Interviewer: The target is a HIT domain-containing protein from Hahella: MPDCLFCLIAKDHEPSSCVFEDADCKVFLDIYPVSKGHMLIIPKNHYVTYDELSDRLRESLSKVTHLMCKAVMASDLAPLGYNIQVNNGTAANQHVPHLHIHVIPRYRGDVIKVMTHFLLQAPGIFIGKRSHKSLSPVVDIIRSAISDLENQPTISTG

The starting nanobody, numbered sequentially, is: QVQLVESGGGLVQAGGSLRLACIASGRTDKILAMAWFRQAPGKEREFVAAIKWSDDKTYYGESVKGRFTISRDNAKNTVYLQMNRLKPEDTAVYFCAAILYRVGPYDRPETYSFWGQGTQVTVSS

The two are predicted to dock like this:
């Protein structure tokens, strides 16, 4: 879809803070992050909701999501945990009609900030857009963790 | 596993043209991108060009932009490098490279997991 922001990001026609890309998926930092290291995982082809995915693409997205979760937990960001969230349809607060899986790292004492984000669910509340330059240190941290995981001997086929 | 075989290298006079080819085999359905790098004697590998397989987005090194064109043939799993207006400083071993996923930028050799053996290009003055 030529007018879809996430399609443009997938094709490198729109800038992104990319941390991982393969044939099917692209992973980049949210520019209105709920928390430090908030990642979006998208299929490169245009699908709107999770139930529209083919079995093959669902498997590809699941593998990438799992890798991102392992990477963020192993990273120097040192989160205490994470949420995986997929919003499907406008009633579920899907603001961009292109499937995206959120990985939201969680930190000590962040409950009020995170709950405020979910309760408000208004794009304008988070007007403080983060520049790609300001996100660059977080990109580097996550990329380093991904690279370390891919070089581990026990992960030879995955 | 992806295996890469380069061809098309040789001797050419300055101002001439040459077309390199790289044939990929193995797990080619999962290729994210293919690229060309080159290495002159005593120098580090230099990025030449890359192409993404999903959308044919292309990237070029500054020293070759406007003179070299990367392209591919989906049916044959082949990537081409058309080199025009060749200069003696283009003399190098040209390597084809491929990746199935990336963590880093397309213009760094460390990003690429699979490499060909290289083909010599010599540009005489």
């Amino acid at each position: 879809m030529p007018d879809c922001l996430f399609c443009l990001i997938a094709k490198d026609h729109e800038p992104s803070s990319c941390v991982f890309e393969d044939a099917d998926c692209k992973v980049f930092l949210d520019i209105y992050p709920v928390s430090k290291g908030h990642m979006l995982i998208i299929p490169k082809n245009h699908y709107v909701t999770y139930d529209e995915l083919s079995d093959r693409l669902r498997e590809s997205l699941s593998k990438v999501t799992h890798l991102m979760c392992k990477a963020v937990m192993a990273s120097d960001l040192a989160p205490l945990g994470y949420n995986i969230q997929v919003n499907n349809g406008t009633a579920a607060n899907q603001h961009v009609p292109h499937l995206h899986i959120h990985v939201i790292p969680r930190y000590r004492g962040d409950v009020i900030k995170v709950m405020t984000h979910f309760l408000l669910q208004a794009p304008g509340i988070f007007i403080g857009k983060r520049s790609h330059k300001s996100l660059s240190p977080v990109v580097d941290i996550i990329r380093s963790a991904i690279s370390d995981l891919e070089n581990q001997p026990t992960i030879s086929t995955g | 596993q992806v295996q890469l075989v380069e061809s098309g290298g040789g001797l050419v006079q300055a101002g001439g043209s040459l077309r390199l080819a790289c044939i990929a085999s193995g797990r080619t359905d999962k290729i994210l991108a293919m690229a060309w790098f080159r290495q002159a004697p005593g120098k580090e590998r230099e990025f030449v060009a890359a192409i993404k397989w999903s959308d044919d987005k292309t990237y070029y090194g500054e020293s070759v932009k406007g003179r070299f064109t990367i392209s591919r043939d989906n049916a044959k799993n082949t990537v081409y490098l058309q080199m025009n207006r060749l200069k003696p400083e283009d003399t190098a071993v040209y390597f084809c490279a491929a990746i199935l996923y990336r963590v880093g930028p397309y213009d760094r050799p460390e990003t690429y997991s699979f490499w060909g053996q290289g083909t010599q290009v010599t540009v005489s003055s």

Designer: All structures and changes in binding here are computed, and none is confirmed by measurement.

Interviewer: Does the binder swap Y101A, in CDR3, favour or disfavour binding?

Designer: It strongly disfavours predicted binding. Tyr101 packs against the target's Phe20, Asp22 and Glu150 and hydrogen-bonds to Glu150. Alanine gives no reliable pose, probably because a methyl group cannot span that surface.

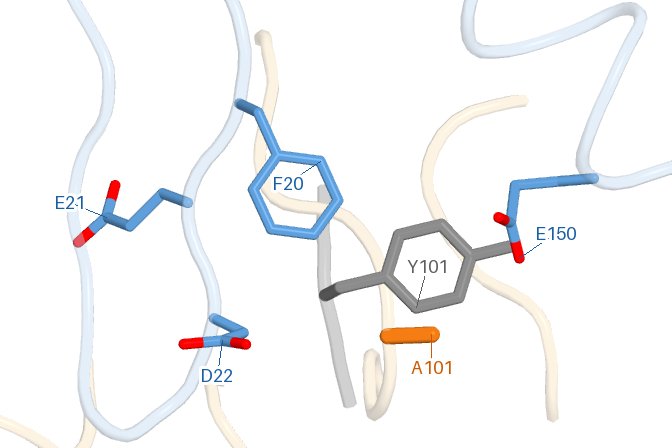
Y101A near Phe20, Asp22 and Glu150, with the old side chain gray, the new orange and target residues blue. The close-ups each come from a single predicted structure, whose polar contacts are dashed; the text goes by what most predictions agree on, which may be fewer bonds.

Interviewer: K30S with Y101V would impair recognition. True?

Designer: True, predicted recognition is severely impaired. Serine cannot form the salt bridge from Lys30, in CDR1, to the target's Asp24, and valine lacks Tyr101's ring and hydroxyl. The pose becomes uncertain, and either swap could be responsible.

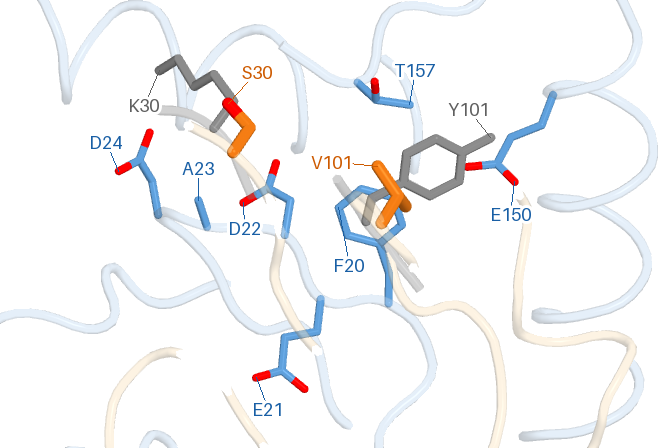
K30S and Y101V near target Phe20, Asp24 and Glu150.

Interviewer: Classify Y106N as affinity-enhancing, affinity-reducing or neutral.

Designer: Sharply affinity-reducing, by prediction. Tyr106, in CDR3, hydrogen-bonds to Glu21 on a target strand. Asparagine can donate hydrogen bonds too, but is probably too short here, and no dependable pose emerges.

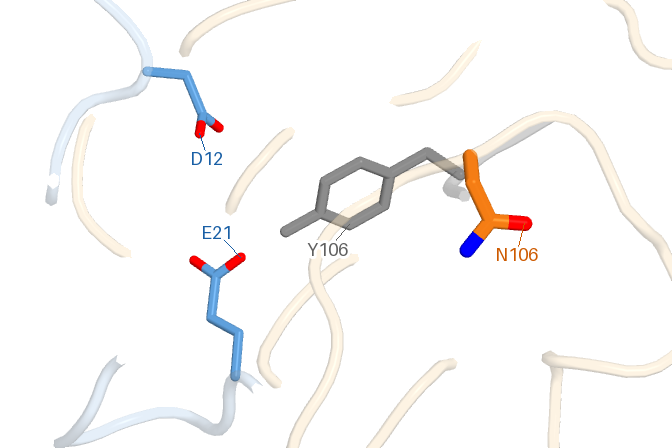
Y106N near target Asp12 and Glu21.

Interviewer: True or false: Y59F with Y106E would boost affinity.

Designer: False; computed affinity falls steeply. Phenylalanine removes the hydroxyl that Tyr59, in CDR2, offers the target's Asp12. Glutamate replaces Glu21's hydrogen-bond partner with a potentially repelling charge. The complex cannot be modelled reliably, and the two effects remain inseparable.

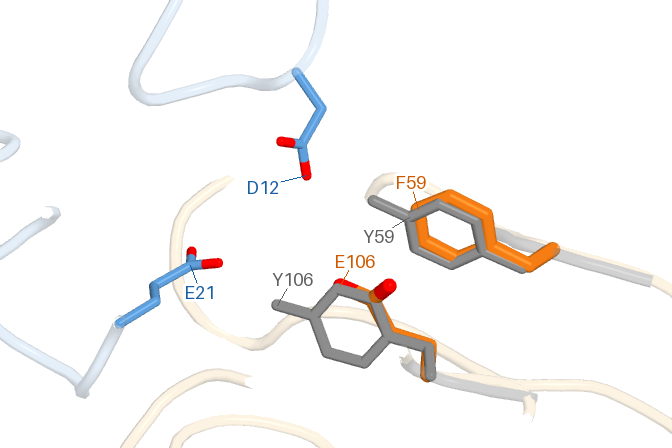
Y59F and Y106E near target Asp12 and Glu21.

Interviewer: Will K30R let the binder engage more strongly?

Designer: Yes, more strongly in the model, and this variant becomes the parent. Like lysine, Arg30 forms a salt bridge with the target's Asp24 while sitting near the like-charged Arg56. The unchanged contacts don't explain the gain, though arginine's broad guanidinium group may pair better with the carboxylate.

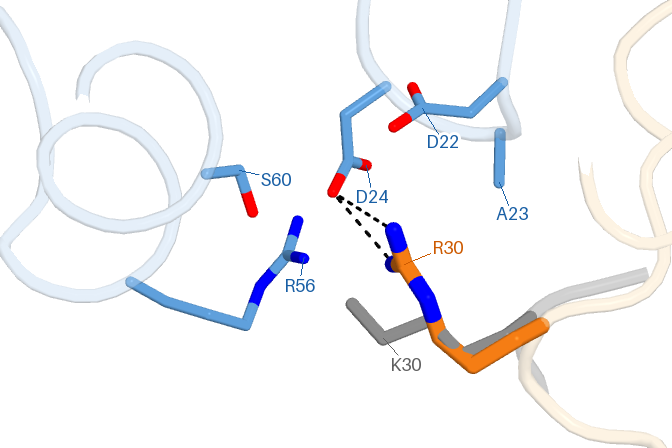
K30R near target Asp22, Asp24 and Arg56.

Interviewer: How does Y101N affect binding relative to that parent?

Designer: It heavily disfavours predicted binding, leaving no trustworthy pose. Asparagine is polar, but presumably cannot both cover the target's Phe20 and reach Glu150 as tyrosine does.

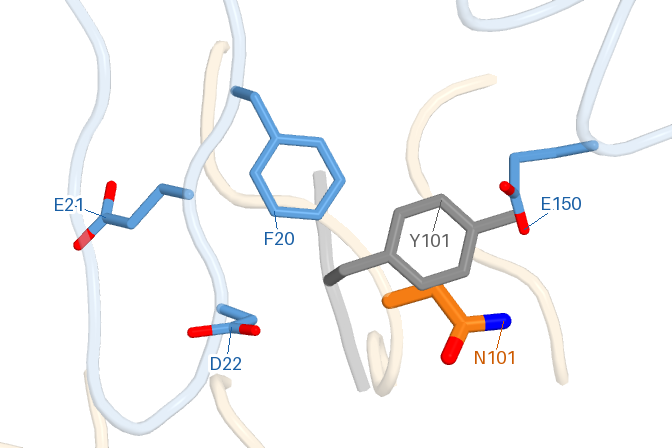
Y101N near target Phe20, Asp22 and Glu150.

Interviewer: R102L would impair recognition. True?

Designer: True, modelled recognition suffers badly. Arg102, in CDR3, holds the target's Glu21 through both a backbone-to-backbone hydrogen bond and a salt bridge. Leucine yields no credible pose, suggesting that the charge is valuable despite the target's nearby Lys26 and Arg143.

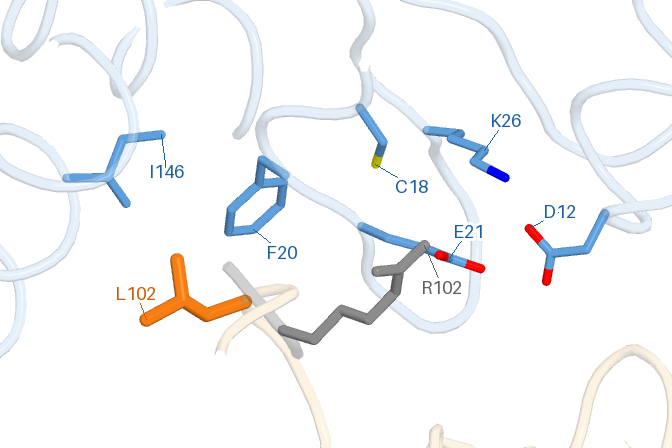
R102L near target Glu21 and Lys26.

Interviewer: How would you classify R30Y with Y101K?

Designer: Strongly affinity-reducing in the prediction, with no settled pose. Position 30 gives up the charge that pairs with the target's Asp24. Lys101 might seem suited to Asp22 and Glu150, but has no ring to lay against Phe20. Either loss could matter.

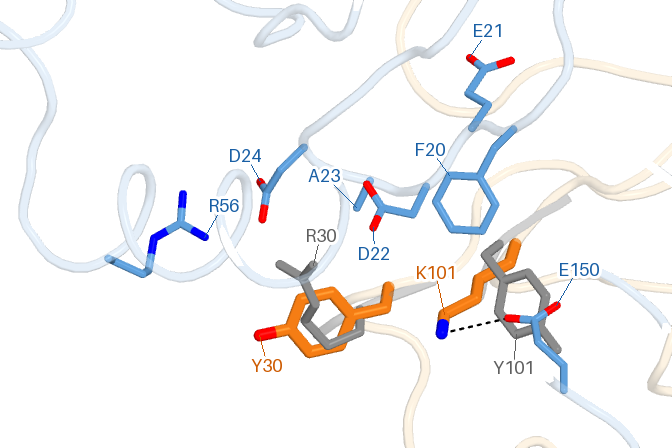
R30Y and Y101K near target Phe20, Asp24 and Glu150.

Interviewer: True or false: G104I would raise affinity.

Designer: False; expected affinity drops a long way. Gly104 only grazes the target's Arg143, so lost contacts hardly explain why the pose becomes unreliable. CDR3 may need glycine's flexibility or lack room for a branched side chain.

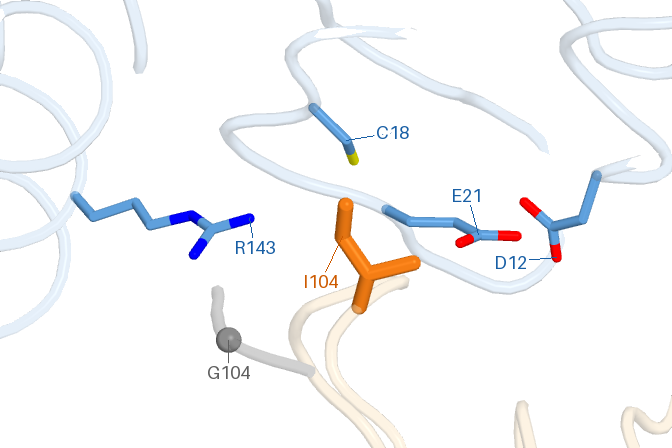
G104I near target Glu21 and Arg143.

Interviewer: Will S54D with T111E strengthen engagement?

Designer: Yes, predicted engagement is stronger, and both swaps enter the parent. Ser54, in CDR2, merely brushes the target's Lys44, whereas Asp54 forms a salt bridge with it, despite lying near the negative Glu21. Position 111, in CDR3, makes no lasting target contact either way. The bridge is a plausible cause, but neither swap is tested alone.

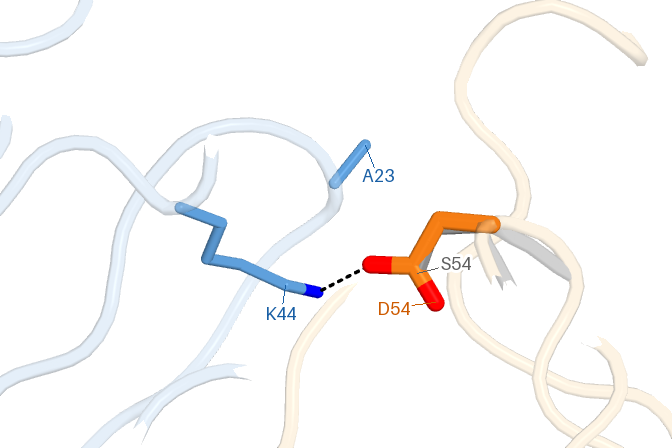
S54D near target Ala23 and Lys44.

Interviewer: Does L100V with Y101S favour or disfavour binding?

Designer: The pair greatly disfavours computed binding, and no convincing pose remains. Leu100 only skims the target's Asp22 and Ala23, while Tyr101 packs on Phe20, Asp22 and Glu150. Given the earlier single swaps, I suspect the missing ring, although valine may contribute.

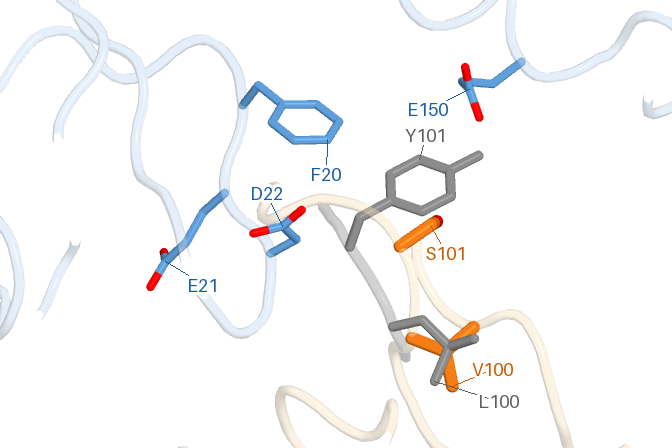
L100V and Y101S near target Phe20, Asp22 and Glu150.

Interviewer: On the current parent, Y106N would impair recognition. True?

Designer: True, predicted recognition is again far poorer. Tyr106 still hydrogen-bonds to the target's Glu21 in this parent, and asparagine again leaves the pose unresolved. The gains elsewhere apparently cannot compensate.

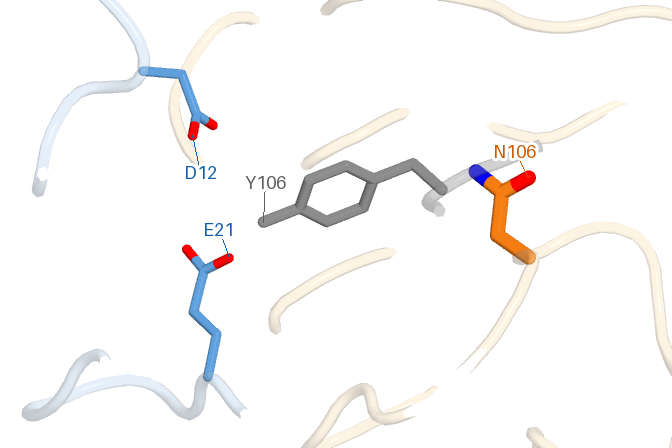
Y106N beside target Asp12 and Glu21.

Interviewer: Is P105H affinity-enhancing, affinity-reducing or neutral?

Designer: Severely affinity-reducing in the model. Pro105 has only a glancing contact with the target's Arg143, yet histidine gives no secure pose. Proline's constrained backbone may shape CDR3 so that its neighbours reach their partners.

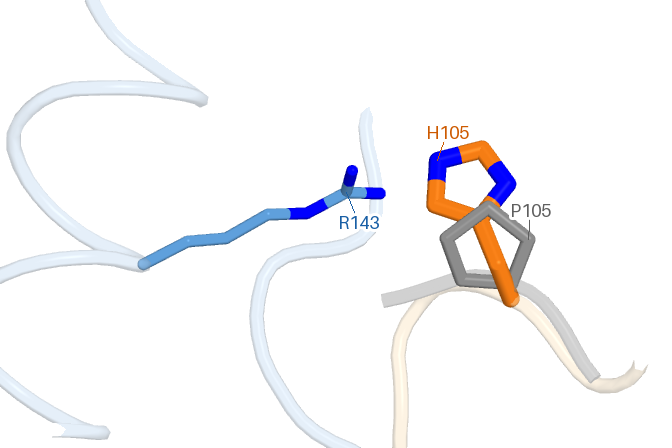
P105H near target Arg143.

Interviewer: True or false: R102T would boost affinity.

Designer: False; predicted affinity goes far down. Thr102 keeps the backbone hydrogen bond to the target's Glu21 but loses arginine's salt bridge and packing there. The binder's Lys52 also loses its hydrogen bond to the target's Ala10 backbone. Backbone pairing alone seems insufficient.

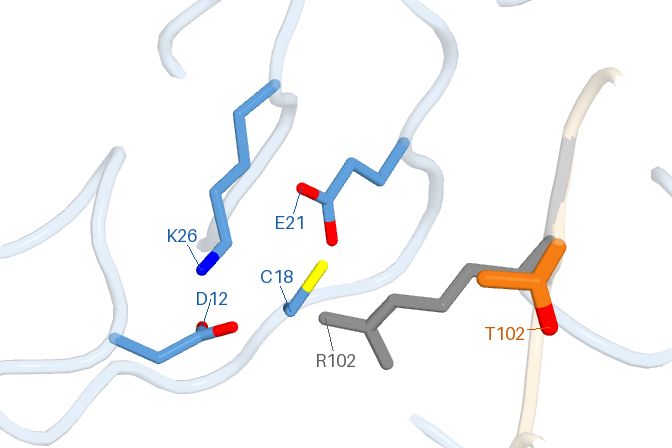
R102T near target Glu21 and Lys26.

Interviewer: Will R102I let the binder engage more strongly?

Designer: No, much less strongly by prediction, and without a well-defined pose. Isoleucine offers hydrophobic bulk but, like leucine and threonine, cannot replace the salt bridge to the target's Glu21.

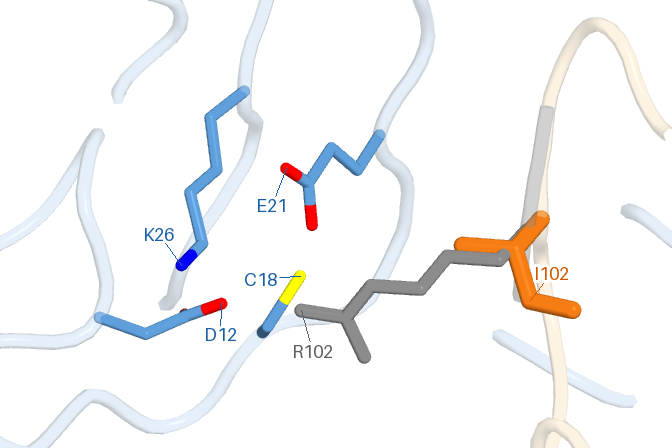
R102I near target Glu21 and Lys26.

Interviewer: What does D55N do to binding?

Designer: It favours predicted binding and joins the parent. Asp55, in CDR2, has little contact with the target's Lys11, whereas Asn55 hydrogen-bonds to Lys11's backbone and to Asp12. Replacing a negative charge with an amide donor probably suits that acidic loop. On the binder, Lys52 gains packing against Asp12 but loses its hydrogen bond to the target's Ala10, and Tyr59 loses its own to Asp12.

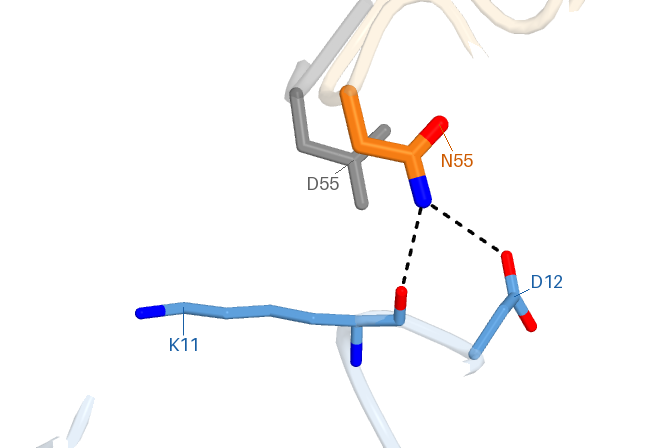
D55N near target Lys11 and Asp12.

Interviewer: E110S would impair recognition. True?

Designer: Not true; modelled recognition stays about level. Neither glutamate nor serine at this CDR3 position has a persistent target contact, which fits the result. The parent keeps Glu110.

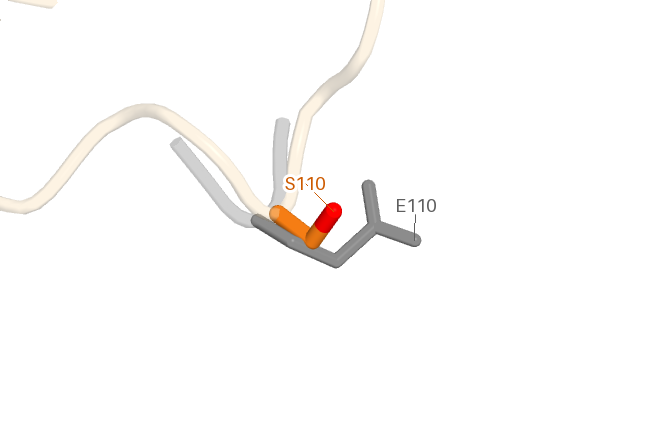
E110S, with no target residue close enough to draw.

Interviewer: Which design comes out best overall?

Designer: The one carrying K30R, S54D, D55N and T111E. It is predicted to bind far better than the start, with moderate confidence in the interface: QVQLVESGGGLVQAGGSLRLACIASGRTDRILAMAWFRQAPGKEREFVAAIKWDNDKTYYGESVKGRFTISRDNAKNTVYLQMNRLKPEDTAVYFCAAILYRVGPYDRPEEYSFWGQGTQVTVSS

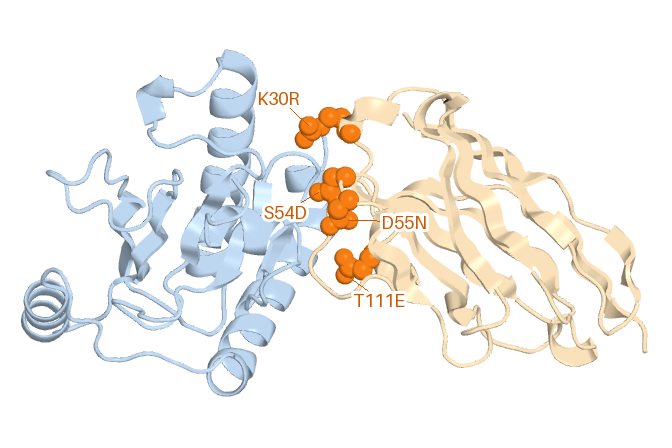
The final complex, target pale blue and binder pale orange, with changed side chains as orange spheres.

Interviewer: What does this target want from a binder?

Designer: The predictions favour positive charges and hydrogen-bond donors facing its acidic patch, anchored by CDR3. There, position 101 suits tyrosine's ring and hydroxyl against the target's Phe20, Asp22 and Glu150. Arginine at 102 and tyrosine at 106 both hold Glu21. Val103, never varied, packs on the target's helical Arg143 and Ile146.

In CDR1, arginine is preferred at 30, where it bridges to both Asp22 and Asp24 in the final model. In CDR2, the unvaried Lys52 pairs with the target's Asp12 and Glu21, and a neutral amide at 55 suits Lys11's backbone and Asp12. An acid at 54 complements the target's Lys44, though its benefit is seen only alongside T111E.

The predictions argue against shrinking Tyr101 or Tyr106, removing Arg102's charge, or putting bulky residues in place of Gly104 and Pro105, which touch little but may hold the loop in shape.